Designing a small binder for bacterial thioredoxin, one swap at a time

Thioredoxin is a small bacterial protein that uses a pair of cysteines to reduce disulfide bonds in other proteins. The binder is a minibinder, a single chain of 70 residues. All structures and all effects on binding described here come from computed models of the complex, not from laboratory measurements, so whether any of these designs really binds is unknown.

Target, bacterial thioredoxin: MGNENSKTTQLSEANFREEVLQNPMPTLVEIGAEWCGGCEIMAPVLERLAVLFTDRVTFRKLDIDANEALAREYGVSELPFLLLFKNGRLVDHVVGVIPANELENRLKKMLEKPEFG

Starting binder: QNPYAEFDKFSKKERKEIAEIYADMGPFPEYIPDPSLSKEENIKGEAPAMILRAIEKFLPLRAARGGKNQ

A model of the two together, with the target as the first chain:
Amino acid sequence: MGNENSKTTQLSEANFREEVLQNPMPTLVEIGAEWCGGCEIMAPVLERLAVLFTDRVTFRKLDIDANEALAREYGVSELPFLLLFKNGRLVDHVVGVIPANELENRLKKMLEKPEFG
Amino acid sequence: QNPYAEFDKFSKKERKEIAEIYADMGPFPEYIPDPSLSKEENIKGEAPAMILRAIEKFLPLRAARGGKNQ
Repeated sequence: MGNENSKTTQLSEANFREEVLQNPMPTLVEIGAEWCGGCEIMAPVLERLAVLFTDRVTFRKLDIDANEALAREYGVSELPFLLLFKNGRLVDHVVGVIPANELENRLKKMLEKPEFG
Repeated sequence: QNPYAEFDKFSKKERKEIAEIYADMGPFPEYIPDPSLSKEENIKGEAPAMILRAIEKFLPLRAARGGKNQ
């Protein structure tokens, strides 16, 4: 019943290194679940931002029920949990539902040089 | 009361509509940041208020019958 029924590519422990850690493209990873109401709230936000940041930010999903150890490694405390990677390195994270404009601002900051350079 | 509990009361189709309204909301000026809290804490407090507002926007649309004004 998981995300496996919808479509093709989902992140997992098996492909996380290749799809995220070895990906030079800035990447947003949503850690979530089918039962997660906050994930439902954020879904249209993420879809619209994926369009807005086409070719600049890769958007990926990781199902926590299928990837508990990986989620634990990143300290997931509540869902949704968003990880922002730049050049394969974690540069920011978001805990829970966030206003759409604030997430857009964080993505813009990630695409700029680090705040100090 | 609890925005997430209120959200969960709606059908799957309705929850999608509410989430679309949430995604369309811009800055939420009705939320007054608490200067004693961090920026992150204020952002986390703003989201629940915005969810309730999205539900408030949705309810009149559900009450209205068909048409493009929904």

The site sits beside the target's cysteine motif, Cys36-Gly37-Gly38-Cys39. One side is the helix that carries Glu40, Ile41, Pro44, Val45, Glu47 and Arg48. The other is the stretch from Val95 through Val97, Ile98 and Pro99 into a second helix with Ala100, Asn101, Glu102 and Arg106. Glu78 lies on a loop at the edge. The surface is therefore mixed: greasy patches from Ile41, Pro44, Val97 and Pro99, ringed by charges of both signs.

The binder meets it with three helices. Helix 1 brings Tyr4 and Phe7, helix 2 runs from Arg15 to Asp24, and helix 3 from Lys39 to Ile51. Each trial below changes one or two binder residues in the best design so far, called the working design.

1. Q: What does histidine in place of Lys44 do? This helix 3 lysine forms a salt bridge with the target's Glu78. A: Predicted affinity stays about the same, and the working design is unchanged. The salt bridge goes, but the histidine side chain now hydrogen-bonds to the backbone of the target's Val95 and rests against that residue. The new contacts probably offset the lost charge pair.

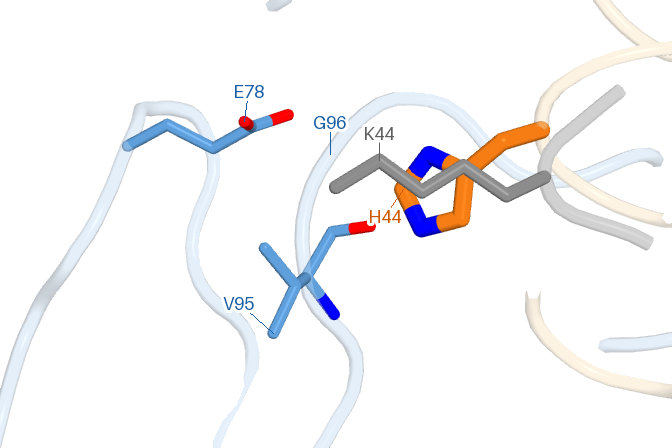
Histidine in place of the binder's Lys44, with the old side chain in gray, the new one in orange and the target's Glu78, Val95 and Gly96 in blue. In every panel, a dashed line is a polar contact in that particular model; the discussion ignores those that don't recur across predictions.

2. Q: Does lysine in place of Arg15 matter? The arginine, on helix 2, lies against the target's Glu40 and forms a salt bridge with it. A: Hardly: predicted affinity is about level, and the swap is not carried forward. Lys15 keeps the salt bridge but loses the broader packing. A likely reading is that the positive charge does most of the work here.

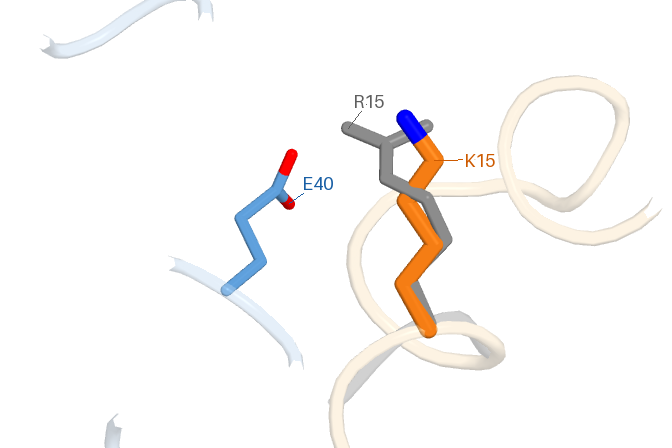
Lysine in place of the binder's Arg15, beside the target's Glu40.

3. Q: How does methionine fare in place of Glu40? The binder's Glu40, on helix 3, forms a salt bridge with the target's Arg106. A: Predicted affinity falls, and the working design stays as it was. Met40 only grazes the target's Val94, Ile98 and Arg106, and the binder's Glu46 loses its contact with Pro99. Methionine has no charge to pair with Arg106, which probably accounts for at least part of the drop.

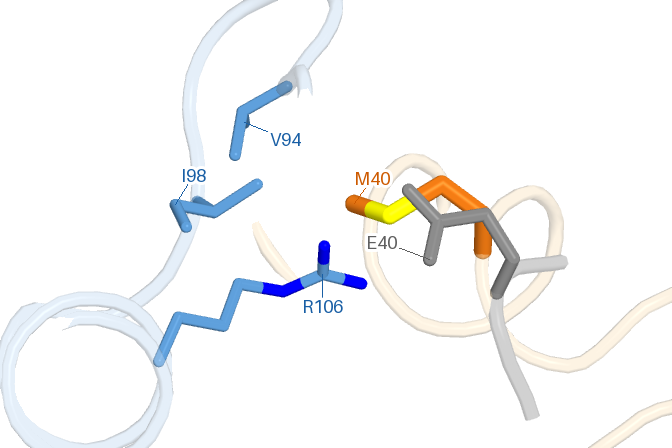
Methionine in place of the binder's Glu40, near the target's Val94, Ile98 and Arg106.

4. Q: What about tyrosine in place of Arg15, the helix 2 residue that packs against the target's Glu40 and pairs with its charge? A: Predicted affinity falls sharply, and the swap is dropped. The model no longer places the binder with any confidence, so there are no new contacts to read. Tyrosine is large enough to reach across the surface but has no positive charge for Glu40, a plausible reason for the loss.

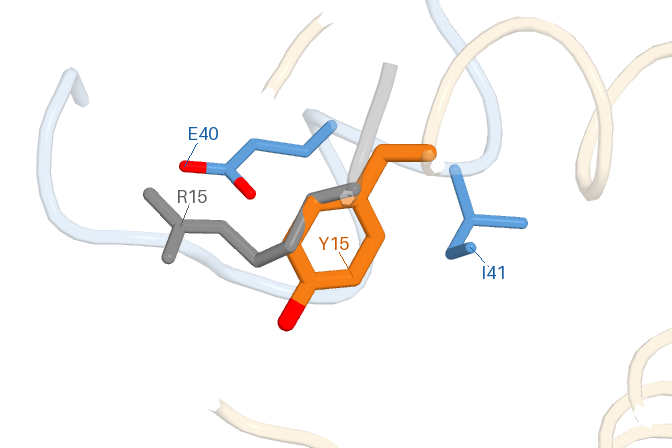
Tyrosine in place of the binder's Arg15, near the target's Glu40 and Ile41.

5. Q: What do two swaps do together, glutamate in place of Ala19 and valine in place of Ile51? Ala19, on helix 2, touches the target's Ile41 and Pro44; Ile51, on helix 3, also rests on Ile41. A: There is a large fall in predicted affinity, and neither swap is kept. The binder has no reliable placement in the model. Glutamate puts a charge among greasy neighbors, while valine is merely a smaller greasy residue, but the pair was tried only together, so the blame cannot be assigned.

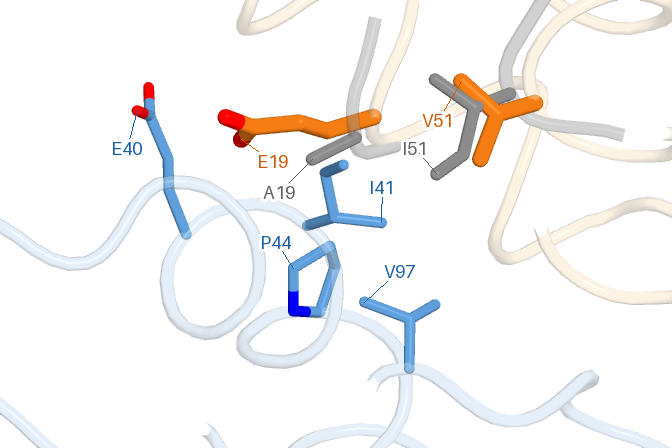
Glutamate in place of the binder's Ala19 and valine in place of its Ile51, near the target's Glu40, Ile41, Pro44 and Val97.

6. Q: And methionine in place of Glu46? This helix 3 glutamate lies against the target's Pro99 without any charged partner. A: Predicted affinity rises, and Met46 joins the working design. The new side chain touches the same proline, while Phe7 gives up its contact with the target's Gly37. Since the contact partner is unchanged, the gain may come from matching greasy Pro99 with an uncharged side chain.

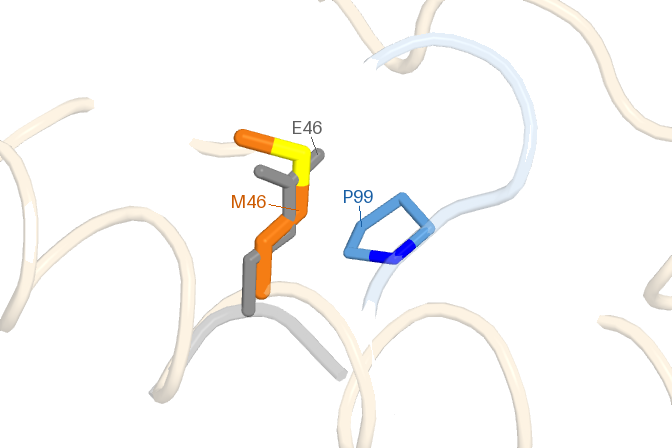
Methionine in place of the binder's Glu46, beside the target's Pro99.

7. Q: What follows from aspartate in place of Ala23 plus glycine in place of Ala47? Ala23, on helix 2, nestles against the target's Pro44, Val45 and Arg48; Ala47, on helix 3, touches Val97. A: Predicted affinity drops a long way, and the working design stands. No trustworthy pose comes out of the model, so the new contacts are unknown. One swap adds size and charge, the other removes a small greasy side chain, and this trial cannot separate them.

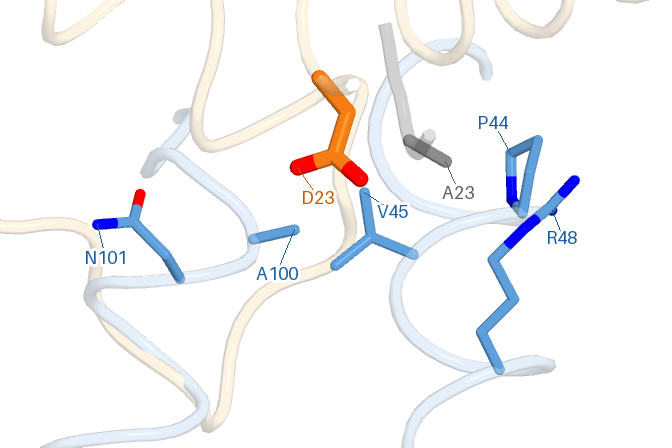
Aspartate in place of the binder's Ala23, with the variant laid onto the earlier design's pose, near the target's Pro44, Val45, Arg48, Ala100 and Asn101.

8. Q: Can tyrosine stand in place of Met50, the helix 3 residue that rests on the target's Pro99? A: Predicted affinity is far lower, so Met50 stays. Yet Tyr50 still touches Pro99, and other binder residues even gain contacts: Tyr4 with the target's Gly38, Phe7 with Gly37 and Pro27 with Asn101. The contacts do not explain this result.

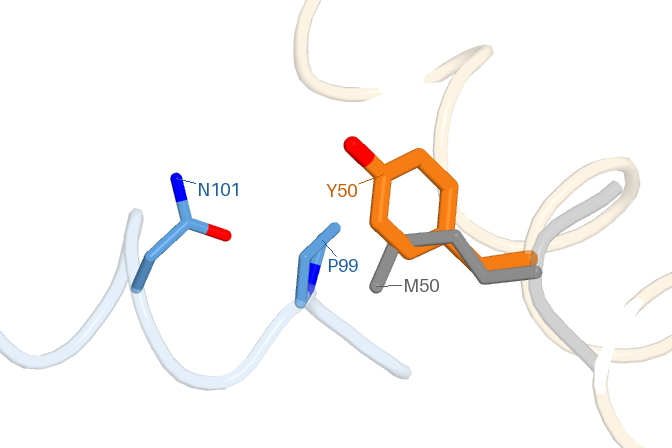
Tyrosine in place of the binder's Met50, near the target's Pro99 and Asn101.

9. Q: How do leucine in place of Glu20 and phenylalanine in place of Pro27 perform as a pair? Glu20, on helix 2, touches the target's Pro44 and forms a salt bridge with Arg48, though it also sits near the like charge of Glu47. Pro27, in the loop after helix 2, only skims Asn101. A: Predicted affinity goes down, and both swaps are set aside. Leu20 keeps Pro44 but not the salt bridge. Phe27 settles on the target's Arg48, Leu49 and Ala100, Phe7 reaches Gly37, and Gly26 gains a backbone-to-backbone hydrogen bond with Asn101, while Ala23 loses Arg48. The missing charge pair may be part of the cost, but the two swaps were not tested apart.

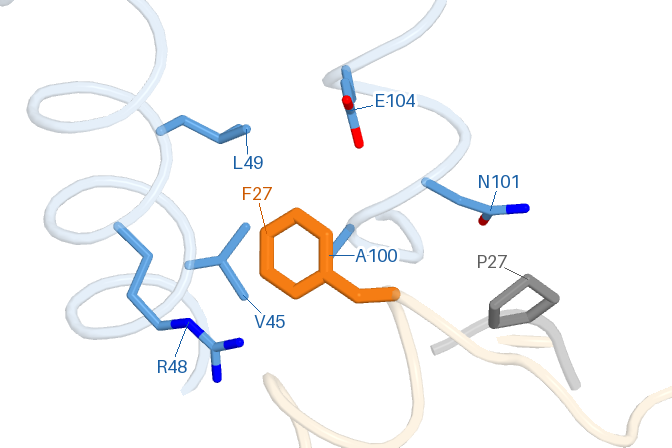
Phenylalanine in place of the binder's Pro27, with the old binder laid onto the new pose, near the target's Val45, Arg48, Leu49, Ala100, Asn101 and Glu104.

10. Q: What does lysine do in place of Met46, which lies against the target's Pro99 from helix 3? A: Predicted affinity declines, and Met46 remains. Lys46 finds no lasting contact. Around it, the binder's Glu40 loses its salt bridge with Arg106, Ile43 loses Glu102 and Ala47 loses Val97, while Tyr4, Phe7 and Phe28 pick up Gly38, Gly37 and Pro99. A charged side chain has little to gain from a greasy proline, which probably contributes.

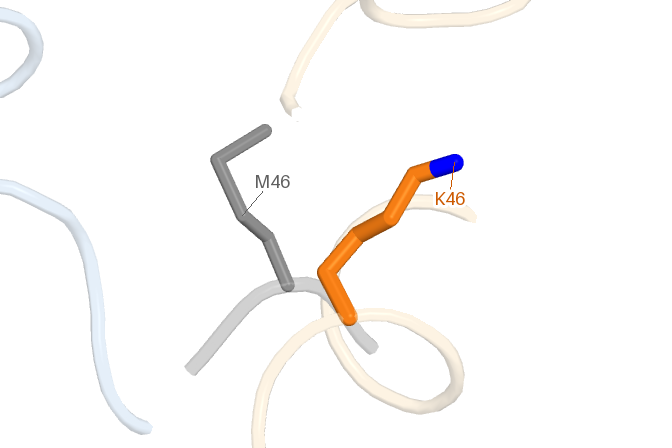
Lysine in place of the binder's Met46, with the old binder laid onto the new pose and no target residue close enough to be drawn.

11. Q: What of aspartate in place of Glu40 together with leucine in place of Ile43? On helix 3, the binder's Glu40 pairs with the target's Arg106, and Ile43 packs against Ile98 and Glu102. A: Predicted affinity barely moves, and the working design is left alone. Asp40 keeps the salt bridge, Leu43 trades Ile98 for Pro99 while holding Glu102, and Lys39 gains a salt bridge with Glu102. Both swaps preserve the character of the old side chain, charged for charged and greasy for greasy, which fits the small effect.

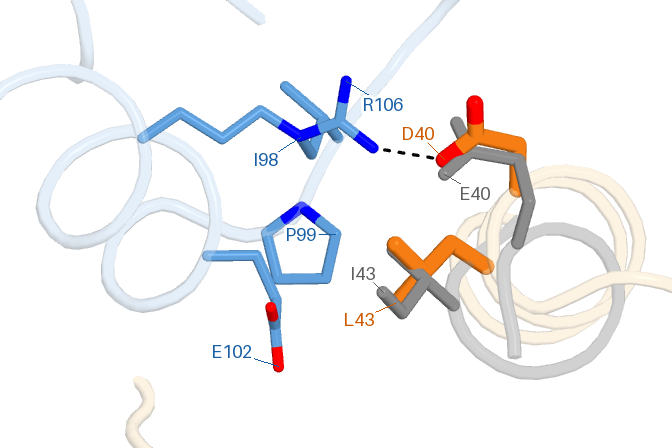
Leucine in place of the binder's Ile43 and aspartate in place of its Glu40, near the target's Ile98, Pro99, Glu102 and Arg106.

12. Q: What happens with aspartate in place of Glu14 and glycine in place of Pro27? Glu14, on helix 2, has no steady contact with the target, and loop residue Pro27 merely brushes Asn101. A: Predicted affinity climbs, and both swaps enter the working design. Asp14 still touches nothing steadily, and Gly27 only skims Pro99 and Asn101. Nearby, the backbone of Gly26 now hydrogen-bonds with the backbones of the target's Ala100 and Asn101, and Phe7 rests on Gly37. Those bonds may help, but the trial does not show which swap earns the gain.

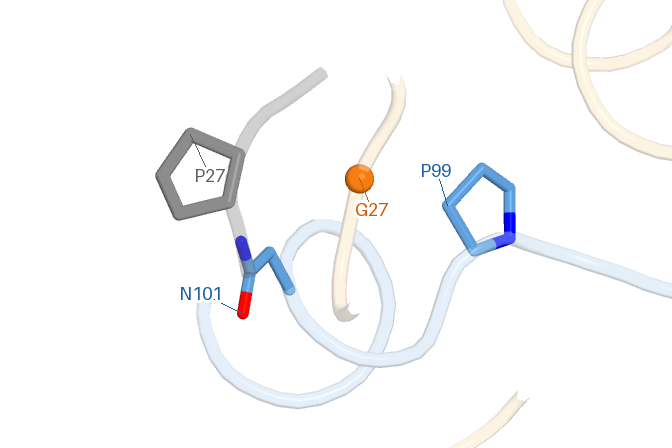
Glycine in place of the binder's Pro27, near the target's Pro99 and Asn101.

13. Q: Will the site take proline in place of Ala23, the helix 2 residue set against the target's Pro44, Val45 and Arg48? A: Predicted affinity falls steeply, and Ala23 is retained. The model offers no dependable placement. Proline is bulkier than alanine, and there may be little room to spare here.

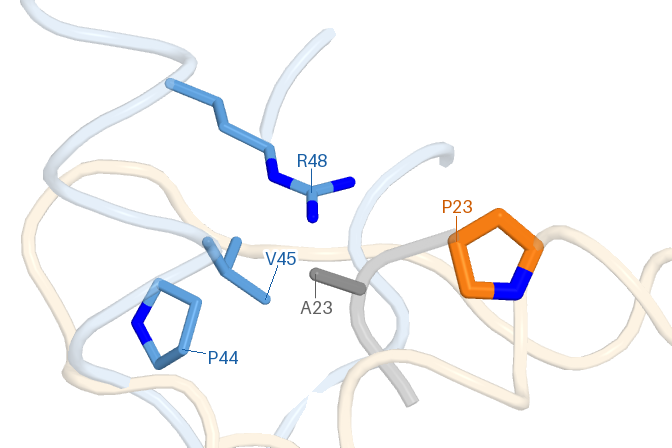
Proline in place of the binder's Ala23, with the variant laid onto the earlier design's pose, near the target's Pro44, Val45 and Arg48.

14. Q: What if glutamate takes the place of Arg15, which packs against the target's Glu40 and forms a salt bridge with it? A: Predicted affinity collapses, and Arg15 stays. Again the binder has no confident position. Glutamate would set a negative charge near the target's negative Glu40, so repulsion is the likely trouble.

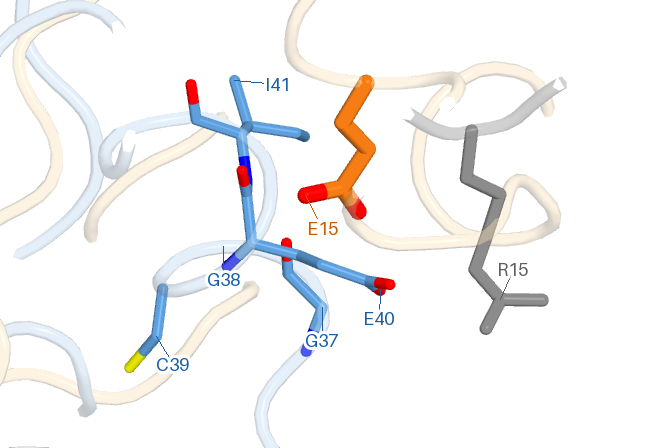
Glutamate in place of the binder's Arg15, with the variant laid onto the earlier design's pose, near the target's Gly37, Gly38, Cys39, Glu40 and Ile41.

15. Q: Does phenylalanine in place of Ala47 change much? The alanine, on helix 3, touches the target's Val97. A: Predicted affinity is roughly unchanged, and the swap is not adopted. Phe47 reaches Ile41 as well as Val97, and Tyr4 gains Gly37, but Phe7 loses Gly37 and Met46 loses Pro99. The extra greasy contact is probably offset by what is lost around it.

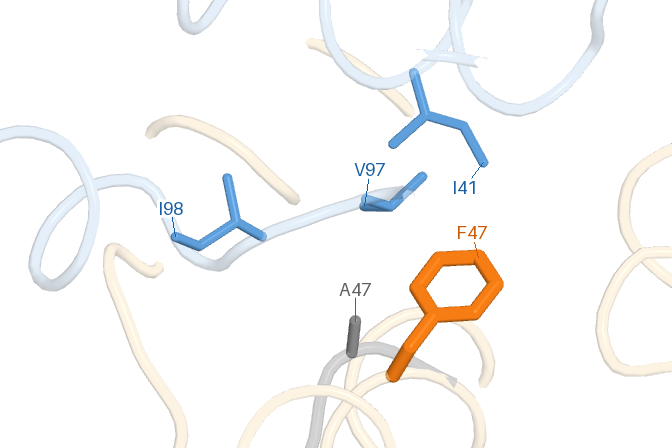
Phenylalanine in place of the binder's Ala47, near the target's Ile41, Val97 and Ile98.

16. Q: How about leucine in place of Ala23, the small residue facing the target's Pro44, Val45 and Arg48? A: Predicted affinity takes a large fall, and the working design keeps its alanine. No confident pose emerges. Leucine is as greasy as one could ask, so its size is the more likely problem.

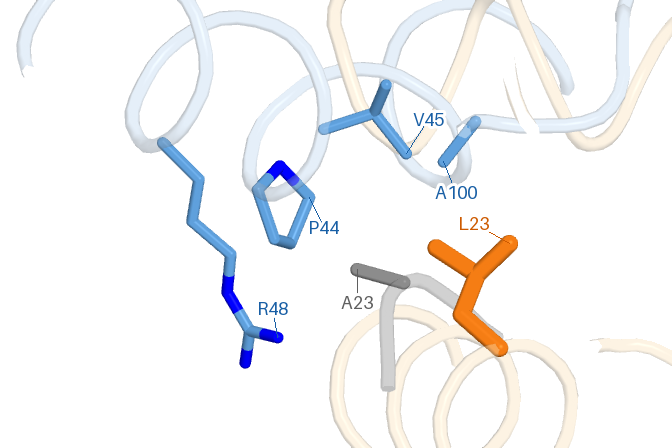
Leucine in place of the binder's Ala23, with the variant laid onto the earlier design's pose, near the target's Pro44, Val45, Arg48 and Ala100.

17. Q: What does glutamate bring in place of Pro48, a helix 3 residue with no steady contact with the target? A: Predicted affinity improves, and Glu48 is carried forward. It only skims the target's Val97. Its neighbor Ala47 now also touches Ile98 and Pro99, while Tyr4 loses Ile41, Tyr22 loses Val97 and Lys44 loses a hydrogen bond to the backbone of Val95. The wider contact by Ala47 may help, but the contacts as a whole do not clearly explain the gain.

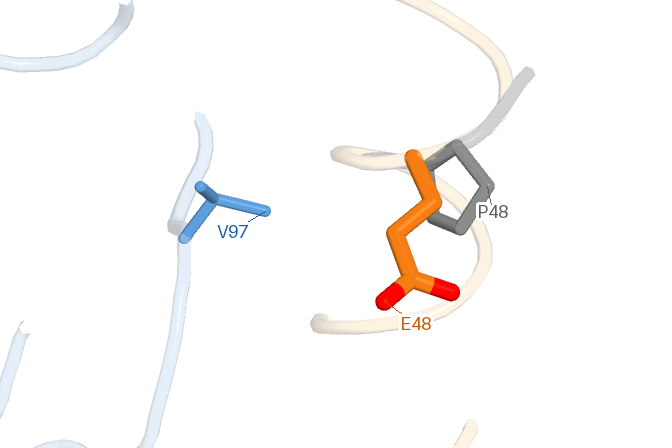
Glutamate in place of the binder's Pro48, near the target's Val97.

18. Q: Is leucine as good in place of Phe7, the helix 1 residue lying against the target's Gly37, Glu40 and Ile41? A: About as good: predicted affinity shows no real change, and Phe7 stays. Leu7 keeps only Ile41, Tyr4 picks up Gly37, and Arg15 no longer packs against Glu40. Keeping a greasy side chain on Ile41 may be enough to hold the level.

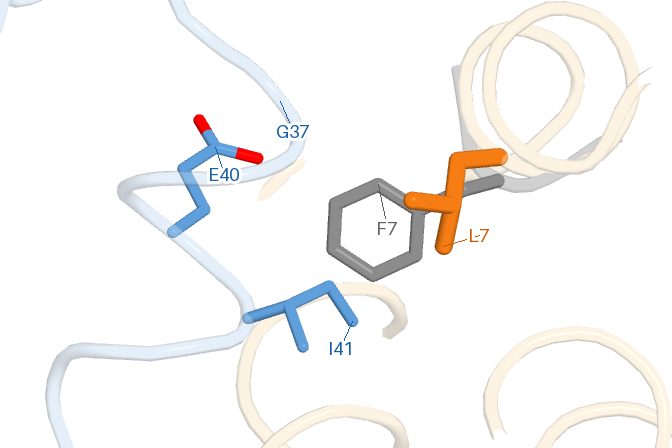
Leucine in place of the binder's Phe7, near the target's Gly37, Glu40 and Ile41.

The best design overall is the one reached in trial 17. It differs from the start by Asp14, Gly27, Met46 and Glu48, and its predicted affinity is far higher than the starting design's.

Final binder: QNPYAEFDKFSKKDRKEIAEIYADMGGFPEYIPDPSLSKEENIKGMAEAMILRAIEKFLPLRAARGGKNQ

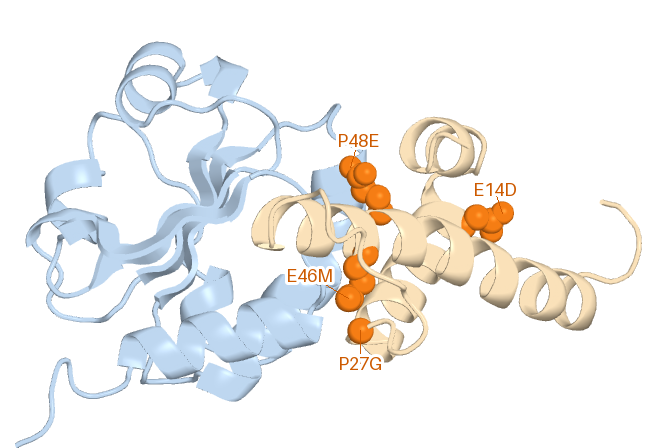
The whole final complex, with the target in pale blue, the binder in pale orange and the side chains that differ from the start as orange spheres.

What does this target want from a binder? The predictions favor matching its charges at the rim. Position 15 needs a positive side chain for the target's Glu40: arginine and lysine do about equally well, while tyrosine and glutamate fail badly. Position 40 favors a negative one for Arg106; methionine costs affinity, and aspartate holds level, though it was tried only alongside a swap at 43. Position 44 is more forgiving, since lysine and histidine come out alike.

Over the greasy patches, the predictions favor uncharged side chains. At position 46, against Pro99, methionine beats both glutamate and lysine. Position 7 accepts phenylalanine or leucine over Ile41, and position 47 accepts alanine or phenylalanine near Val97. Size has limits, though. Position 23 is best left as alanine: proline and leucine each fail there, and so does aspartate, though it came paired with another swap. Position 50 favors methionine over tyrosine, for reasons the contacts do not show.

Some lessons stay open. Ala19, Ile51 and Glu20 changed only in pairs that lost, so their separate worth is unknown, and the gain from Asp14 with Gly27 cannot be divided. Tyr4, Tyr22 and Asp24 touch the target in the final model but were never varied. Glu48 is a reminder that a residue with little contact of its own can still shift the prediction.